The target is the uncharacterized protein YhfU from Escherichia coli O6:H1.

Target sequence: MKKIGVAGLQREQIKKTIEATAPGCFEVFIHNDMEAAMKVKSGQLDYYIGACNTGAGAALSIAIAVIGYNKSCTIAKPGIKAKDEHIAKMIAEGKVAFGLSVEHVEHAIPMLINHLK

Starting antibody Fv, numbered sequentially along each chain: VH: EVQLVQSGAEVKKPGASVKVSCKASGYTFIYDSTHWVRQAPGQGLEWIGGIIPLAGLAFYRRKFQGRVTMTADTSTSTVYMELSSLRSEDTAVYYCARTNYKLSNAFLYWGQGTLVTVSS VL: DVQVTQSPSSLSASVGDRVTITCRSSQSLLYRRGKNDLSWYLHKPGKAPQLLIYEATNRLSGVPDRFSGSGSGTDFTLTISSLQPEDFATYYCQQKDGLIRTFGQGTKVEIK

In silico complex, binder last:
């Protein structure tokens, strides 16, 4: 069962959305940004999801510093919804840390989770 | 290409504080962190700490915890390191360094160094 | 704290010599298959340090191919296959553990 660390804004809502979208597929943990990033780096978590106001701010900067830029991406920005083909490309490139603008949680998280399951 | 320019040499008495600046010019990647490394006379390189400006997160080597503060002014692309309660063993050249994401966050860009001398 | 220890502390060598410097970490630096959080730097008096090797084995663009890094886990080596006059310097390994870095003690390479 794959393990997801969730941090940042609306992290409880993100956890609920993951569990609703893919019941029984993931073990979901609420962490602060640093804890989640370190656990992804060590392999204790498979994925990191962090929401903030920009999708490219504090949460993603910690993930980039710890996990690496080539393993991190933004899937939804202010005013710009996630695109299914972009998420598919990011996963194919081996991304494991996903930032998003908090305004897109309800749309982007199901889309992301359907690709990760 | 990034260039890092540090503030000039400082002479301080024991017990004082020093604040060294590191200004970046040229292309800057918003996710890069800035780190501080010193070399005391006859000694090796010693990592002091760093800062991720977008996270508002500074992190320090344990031995400096409580004596060092790192801050950033993103509007001027400048990072500061302040070291307090100075002792003679804090005499060193202080370097700022900036990570590069393509190099697994190794320190690619370095400032010219700032000599801090602590003497009575 | 993760510690890294270099050997030797100093060495004397001639132009053309093969030089080997080792770095040992108190814990494994391997974080993914083939990925180690270790880098090598060169430092000359009066100049800023220079990056040579990142991720244990990857030579920075512009670094001569006589420099190579090897090793994994806890044991790492920097090799200079044929020492040149510009290579007399102090060499440092550096580990990172999340955001925290530690330098080795340094290895001074001096002209014989």

All structures and effects on binding here are computed predictions, not measurements.

## Trial 1

Heavy Tyr31 hydrogen-bonds to the backbone of target Ala56 and packs against Ala56, Leu60, Ser61 and Ile64, while heavy Ala55 touches target Ala58 and Ile62. What happens with tryptophan in place of Tyr31 and isoleucine in place of Ala55?

The pair is predicted to impair binding slightly, so the starting design remains the reference. Tryptophan keeps the hydrogen bond but trades target Leu60 for Tyr69, and isoleucine trades target Ile62 for Ser61. The extra bulk seems merely to shift the packing.

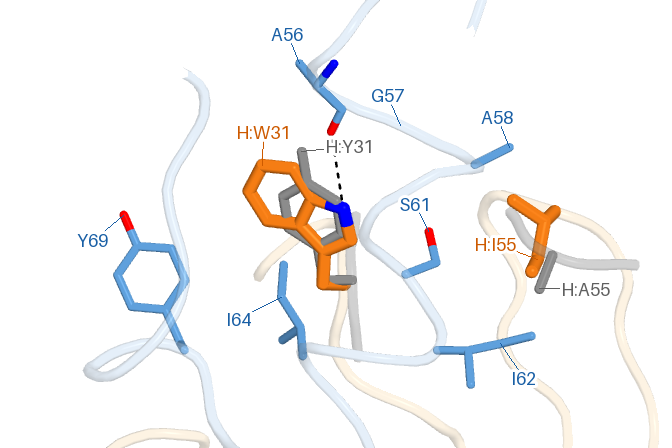
Tryptophan in place of heavy Tyr31 and isoleucine in place of heavy Ala55, old side chains gray and new orange, with target Ala56, Ala58, Ser61 and Tyr69 in blue. These views use one predicted model apiece and draw its polar contacts as dashes; the description keeps to bonds found in a majority of the models.

## Trial 2

Heavy Tyr101 rests against target Tyr69, and light Gly98 grazes target Met38, Ala65 and Val66. How do methionine in place of Tyr101 and leucine in place of Gly98 fare?

They are expected to reduce affinity greatly. The complex cannot be modelled reliably, so no contacts explain the loss.

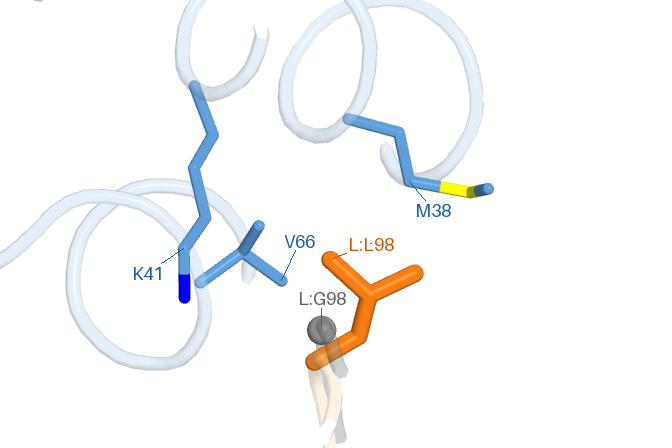
Leucine in place of light Gly98, with target Met38, Lys41 and Val66.

## Trial 3

Heavy Lys102 and light Arg33 have no consistent target contact, and light Asp97 only brushes target Met38. What follows from arginine in place of Lys102, phenylalanine in place of Arg33 and arginine in place of Asp97?

Binding is predicted to improve greatly, and all three mutations enter the reference. Heavy Arg102 packs against and hydrogen-bonds to target Tyr69, light Phe33 lies against target Lys71 and Val96, and light Arg97 remains marginal. Engaging two idle positions probably helps, though no mutation can be credited alone.

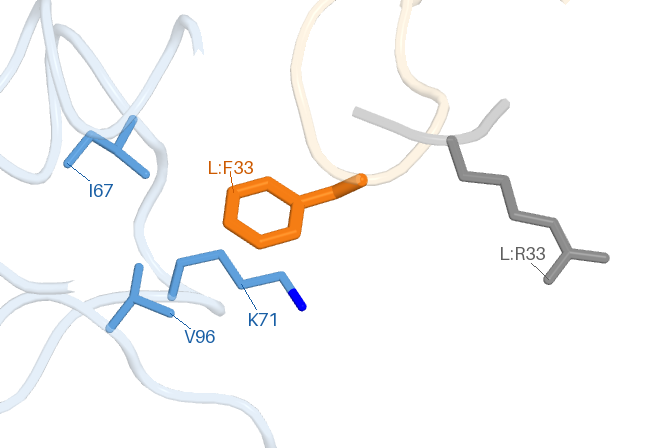
Phenylalanine in place of light Arg33, with target Ile67, Lys71 and Val96 and the old binder overlaid on the new pose.

## Trial 4

Heavy Arg102 bonds to target Tyr69, while light Arg97 skims target Met38. What does leucine in place of each arginine do?

Predicted affinity hardly moves, and the reference stands. Neither leucine holds a target contact, but heavy Phe29 meets target Tyr69 and light Phe33 reaches target Ile67, which may compensate.

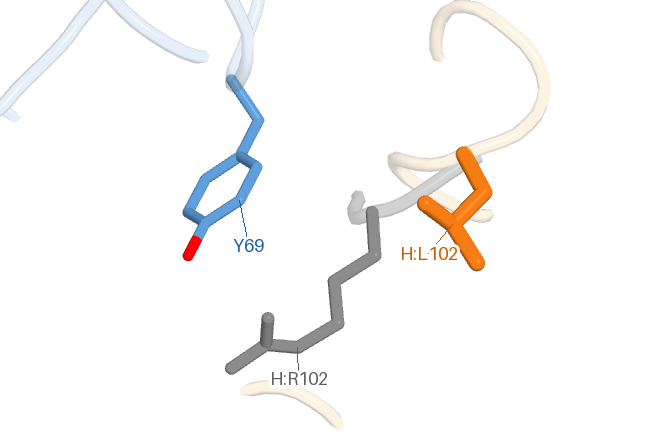
Leucine in place of heavy Arg102, with target Tyr69.

## Trial 5

Light Leu99 nestles against target Met34, Ala65 and Val66, and heavy Arg102 bonds to target Tyr69. What about phenylalanine in place of Leu99 with glutamate in place of Arg102?

This combination is expected to reduce affinity sharply. Glutamate touches target Tyr69 without the hydrogen bond, phenylalanine keeps only target Ala65, and heavy Tyr31 loses its bond to target Ala56. A rigid ring may fit these hydrophobic helix residues less well than branched leucine.

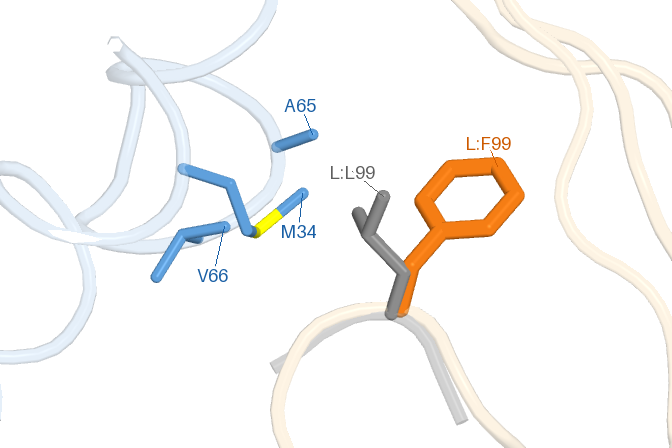
Phenylalanine in place of light Leu99, with target Met34, Ala65 and Val66.

## Trial 6

Heavy Tyr101 contacts target Ile64 and Tyr69, and heavy Asn105 hydrogen-bonds to the target backbone at Ile64 and Ala65. What comes of phenylalanine in place of Tyr101 and glycine in place of Asn105?

Binding is predicted to stay much the same, and neither mutation is kept. Phenylalanine retains target Tyr69, while glycine and heavy Arg102 lack steady contacts. The asparagine's hydrogen bonds appear dispensable.

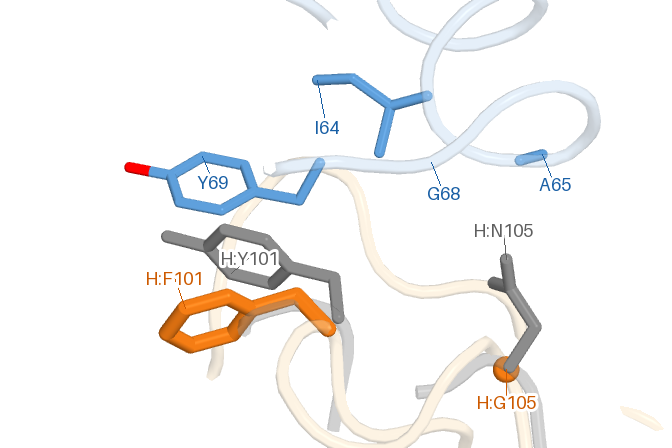
Phenylalanine in place of heavy Tyr101 and glycine in place of heavy Asn105, with target Ile64, Ala65 and Tyr69.

## Trial 7

Heavy Asn105 bonds to target Ile64 and Ala65, and light Gly98 scarcely reaches target Met34, Met38 and Ala65. How does binding respond to tryptophan in place of Asn105 and tyrosine in place of Gly98?

The mutations are predicted to impair binding. Tryptophan packs against target Ile64 and Ala65, and tyrosine against target Met38, Lys41 and Val66, but heavy Tyr31, Leu54 and Ala55 lose contacts. The large rings may nudge the other loops away.

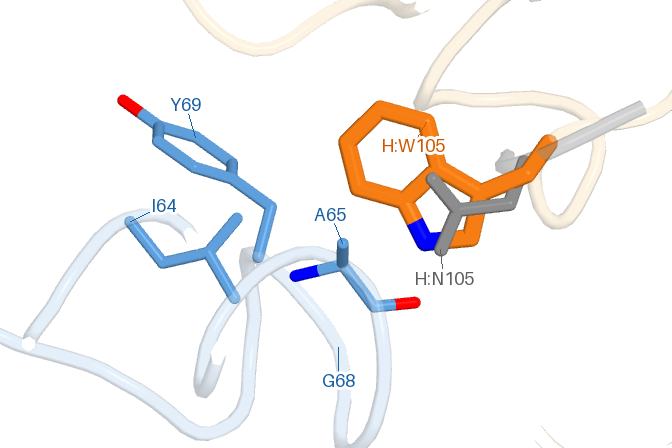
Tryptophan in place of heavy Asn105, with target Ile64 and Ala65.

## Trial 8

Heavy Leu54 covers target Gly57 and Ser61, and heavy Arg102 bonds to target Tyr69. What results from alanine in place of Leu54 and leucine in place of Arg102?

Together they are expected to reduce affinity. Alanine hardly reaches the target, and leucine touches target Tyr69 without a hydrogen bond. That leucine is tolerated in trial 4, suggesting that the alanine or the combination is responsible.

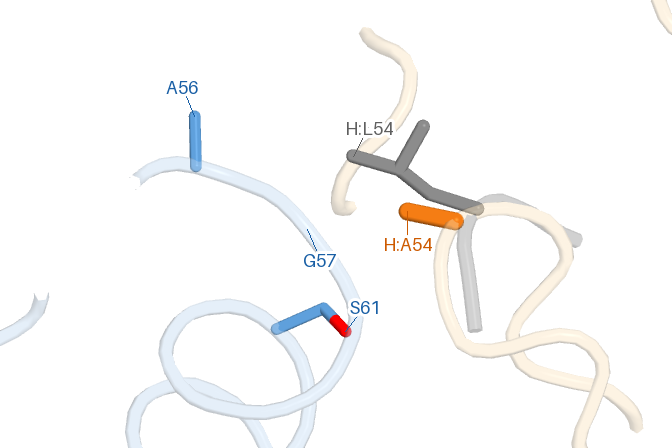
Alanine in place of heavy Leu54, with target Ala56, Gly57 and Ser61.

## Trial 9

Light Arg32 hydrogen-bonds to the target backbone at Val40, Lys41, Leu45 and Asp46, and light Leu99 contacts target Met34, Ala65 and Val66. What happens with methionine in place of Arg32 and phenylalanine in place of Leu99?

These are predicted to impair binding severely. Methionine, whose side chain cannot donate hydrogen bonds, touches only target Gly43, and phenylalanine again keeps only target Ala65. Both losses plausibly contribute.

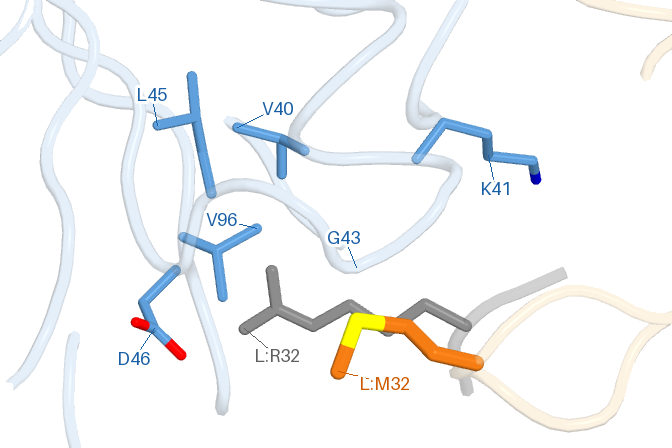
Methionine in place of light Arg32, with target Val40, Gly43, Leu45 and Asp46.

## Trial 10

Heavy Tyr101 sits against target Ile64 and Tyr69, whereas light Thr57 has no stable contact. How do proline in place of Tyr101 and serine in place of Thr57 fare?

They are expected to enhance affinity, and this design becomes the reference. Proline retains target Tyr69, and serine stays unengaged. Heavy Phe29 regains target Tyr69 and light Arg32 adds packing against target Val40, so altered loop shape may be the reason.

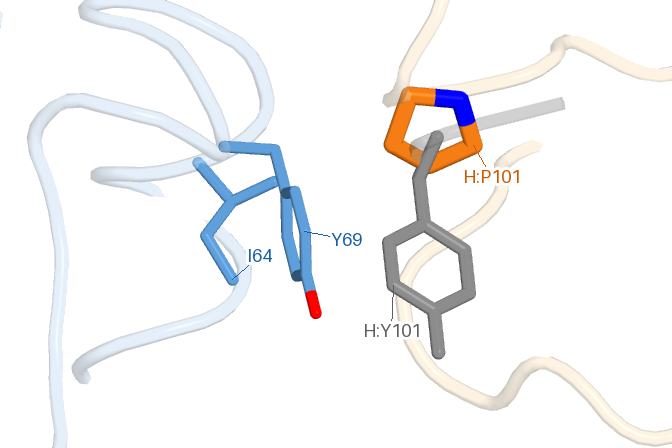
Proline in place of heavy Tyr101, with target Ile64 and Tyr69.

## Trial 11

Heavy Ile52 grazes target Ser61 and Ala65, heavy Leu54 covers target Gly57 and Ser61, and light Arg32 bonds to the target backbone. What about asparagine in place of Ile52, glutamine in place of Leu54 and methionine in place of Arg32?

The trio is expected to reduce affinity greatly. No dependable binding arrangement emerges, so losing the arginine's hydrogen bonds is only a possible cause.

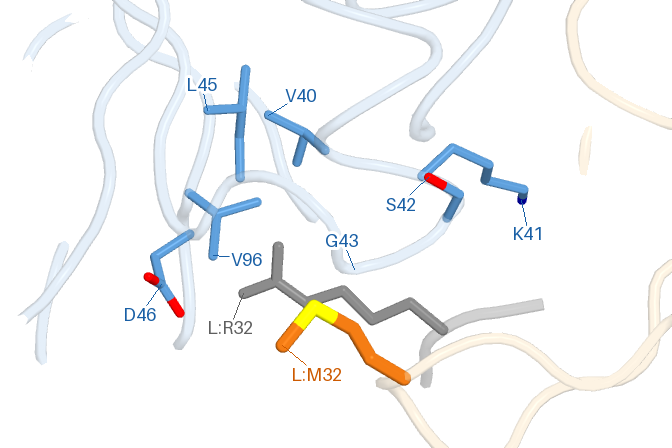
Methionine in place of light Arg32, with target Val40, Leu45 and Asp46.

## Trial 12

Heavy Phe29 and heavy Pro101 both touch target Tyr69. What follows from asparagine in place of Phe29 and valine in place of Pro101?

Binding is predicted to improve slightly, and both mutations join the reference. Asparagine only brushes target Tyr69, while valine packs against both Tyr69 and Ile64. Its compact, branched side chain probably suits that hydrophobic patch.

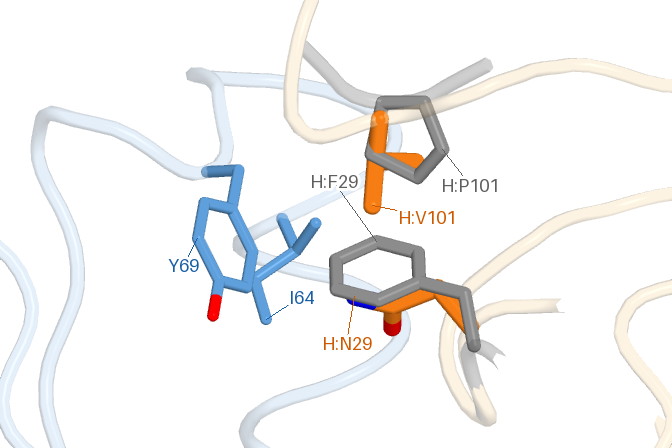
Valine in place of heavy Pro101 and asparagine in place of heavy Phe29, with target Ile64 and Tyr69.

## Trial 13

Heavy Leu54 contacts target Gly57 and Ser61, while light Ile100 has no regular target partner. What do alanine in place of Leu54 and leucine in place of Ile100 do?

Expected affinity is essentially unchanged, and the reference holds. Alanine makes only glancing contact, and leucine remains idle. Heavy Tyr31 now packs against and bonds to target Gly57, perhaps offsetting the lost packing.

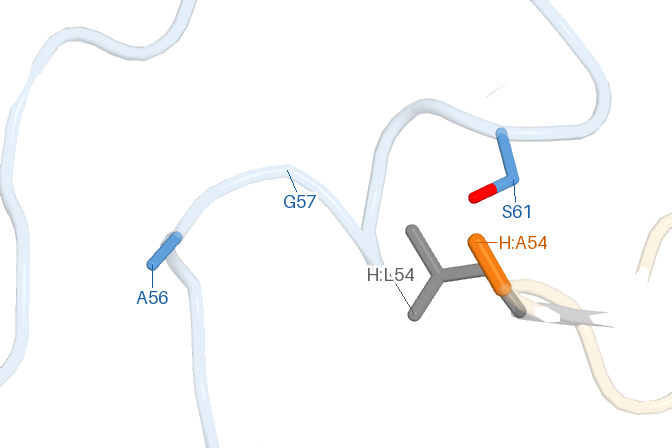
Alanine in place of heavy Leu54, with target Gly57 and Ser61.

## Trial 14

Heavy Tyr31 spans target Ala56, Ser61, Ile64 and Tyr69, light Arg32 bonds to the target backbone, and light Asp37 forms a salt bridge with target Lys41. What comes of methionine in place of Tyr31, tryptophan in place of Arg32 and glutamate in place of Asp37?

The set is predicted to impair binding greatly. Methionine preserves much of the packing and glutamate keeps the salt bridge, but tryptophan hydrogen-bonds only to target Val40. The lost backbone bonds seem the likeliest cause.

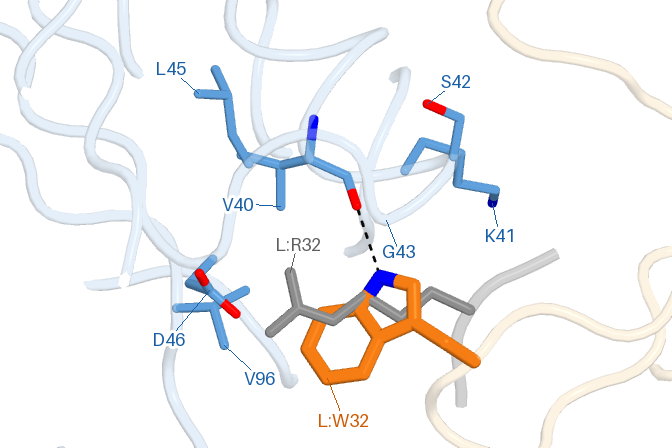
Tryptophan in place of light Arg32, with target Val40, Gly43, Leu45, Asp46 and Val96.

## Trial 15

Heavy Leu54 lies over target Gly57 and Ser61, and light Lys96 hydrogen-bonds to the backbone of target Ala65. How do valine in place of Leu54 and leucine in place of Lys96 fare?

They are expected to reduce affinity a little. Valine shifts to target Ala58, and leucine merely grazes target Lys41. Removing lysine's hydrogen-bond donor may explain part of the cost.

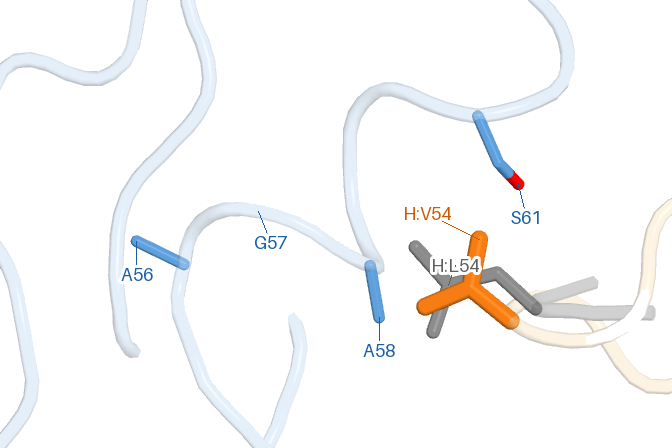
Valine in place of heavy Leu54, with target Gly57, Ala58 and Ser61.

## Trial 16

Heavy Leu54 meets target Gly57 and Ser61, and heavy Leu108 makes no lasting contact. What happens with alanine in place of Leu54 and aspartate in place of Leu108?

Little change in binding is predicted, so the reference stays. Alanine again skims the surface, and aspartate finds no target partner. Alongside trial 13, this suggests that the loss in trial 8 depends on the combination or the surrounding sequence.

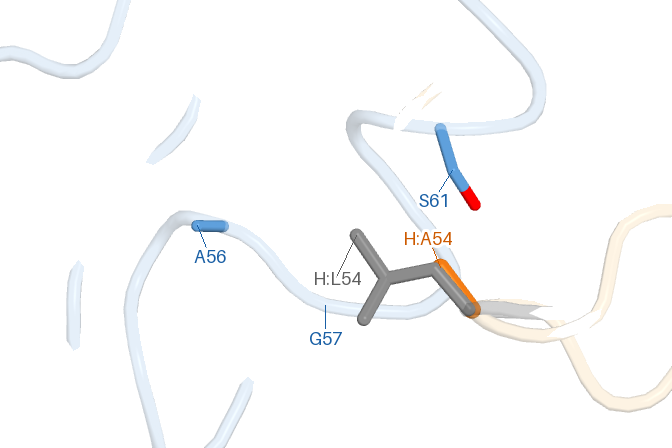
Alanine in place of heavy Leu54, with target Ala56, Gly57 and Ser61.

## Trial 17

Heavy Ile30 lacks a consistent contact, while heavy Asn105 bonds to the backbone of target Ile64 and Ala65. What about aspartate in place of Ile30 and glutamine in place of Asn105?

Affinity is expected to remain about level, and neither mutation is adopted. Aspartate is unengaged, and glutamine touches target Ala65 without the hydrogen bonds, again implying that they add little.

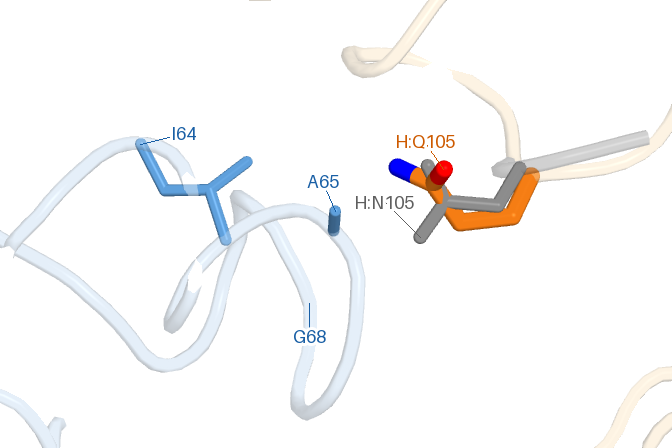
Glutamine in place of heavy Asn105, with target Ile64, Ala65 and Gly68.

## Trial 18

Heavy Leu54 touches target Gly57 and Ser61, heavy Val101 touches target Ile64 and Tyr69, and light Lys96 bonds to target Ala65. What results from aspartate in place of Leu54, tyrosine in place of Val101 and arginine in place of Lys96?

These mutations are predicted to impair binding severely. Aspartate hydrogen-bonds to target Ser61, tyrosine loses target Ile64, and arginine bonds to target Ala65 and Val66 but approaches the positive Lys41. Charge repulsion and lost packing may outweigh the new bonds.

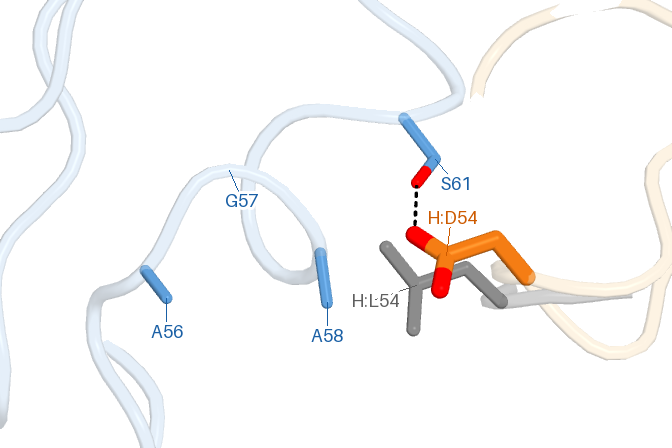
Aspartate in place of heavy Leu54, with target Gly57, Ala58 and Ser61.

## What the predictions favor

The best design comes from trial 12 and is predicted to bind far better than the start. It carries heavy Asn29, Val101 and Arg102 with light Phe33, Ser57 and Arg97.

Final sequence: VH: EVQLVQSGAEVKKPGASVKVSCKASGYTNIYDSTHWVRQAPGQGLEWIGGIIPLAGLAFYRRKFQGRVTMTADTSTSTVYMELSSLRSEDTAVYYCARTNVRLSNAFLYWGQGTLVTVSS VL: DVQVTQSPSSLSASVGDRVTITCRSSQSLLYRFGKNDLSWYLHKPGKAPQLLIYEASNRLSGVPDRFSGSGSGTDFTLTISSLQPEDFATYYCQQKRGLIRTFGQGTKVEIK

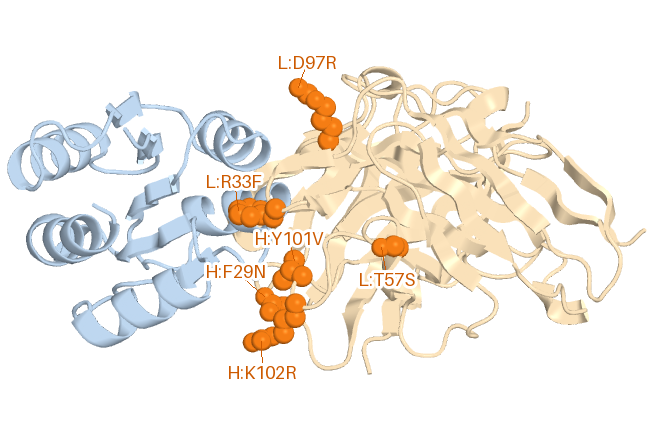
The final complex, target pale blue and binder pale orange, with side chains that differ from the start as orange spheres.

Because the mutations come in groups, preferences at single positions are inferences. On the light chain, the predictions favor Arg32 donating hydrogen bonds to the target backbone, aliphatic Leu99 against the target's helices, and aromatic Phe33 against target Lys71 and Val96. An acidic residue at light 37 pairs with target Lys41, and light Lys96 bonds to target Ala65.

On the heavy chain, they favor Tyr31 spread across target Ala56, Ser61, Ile64 and Tyr69, a compact nonpolar residue at 101, and nonpolar residues at 54, 55 and 57. Heavy Arg102 and Asn105 supply hydrogen bonds but appear replaceable.

The predictions discourage replacing light Arg32 with a hydrophobic residue, or placing bulk at light 98 or phenylalanine at light 99. Aspartate at heavy 54 and arginine at light 96 also warrant caution.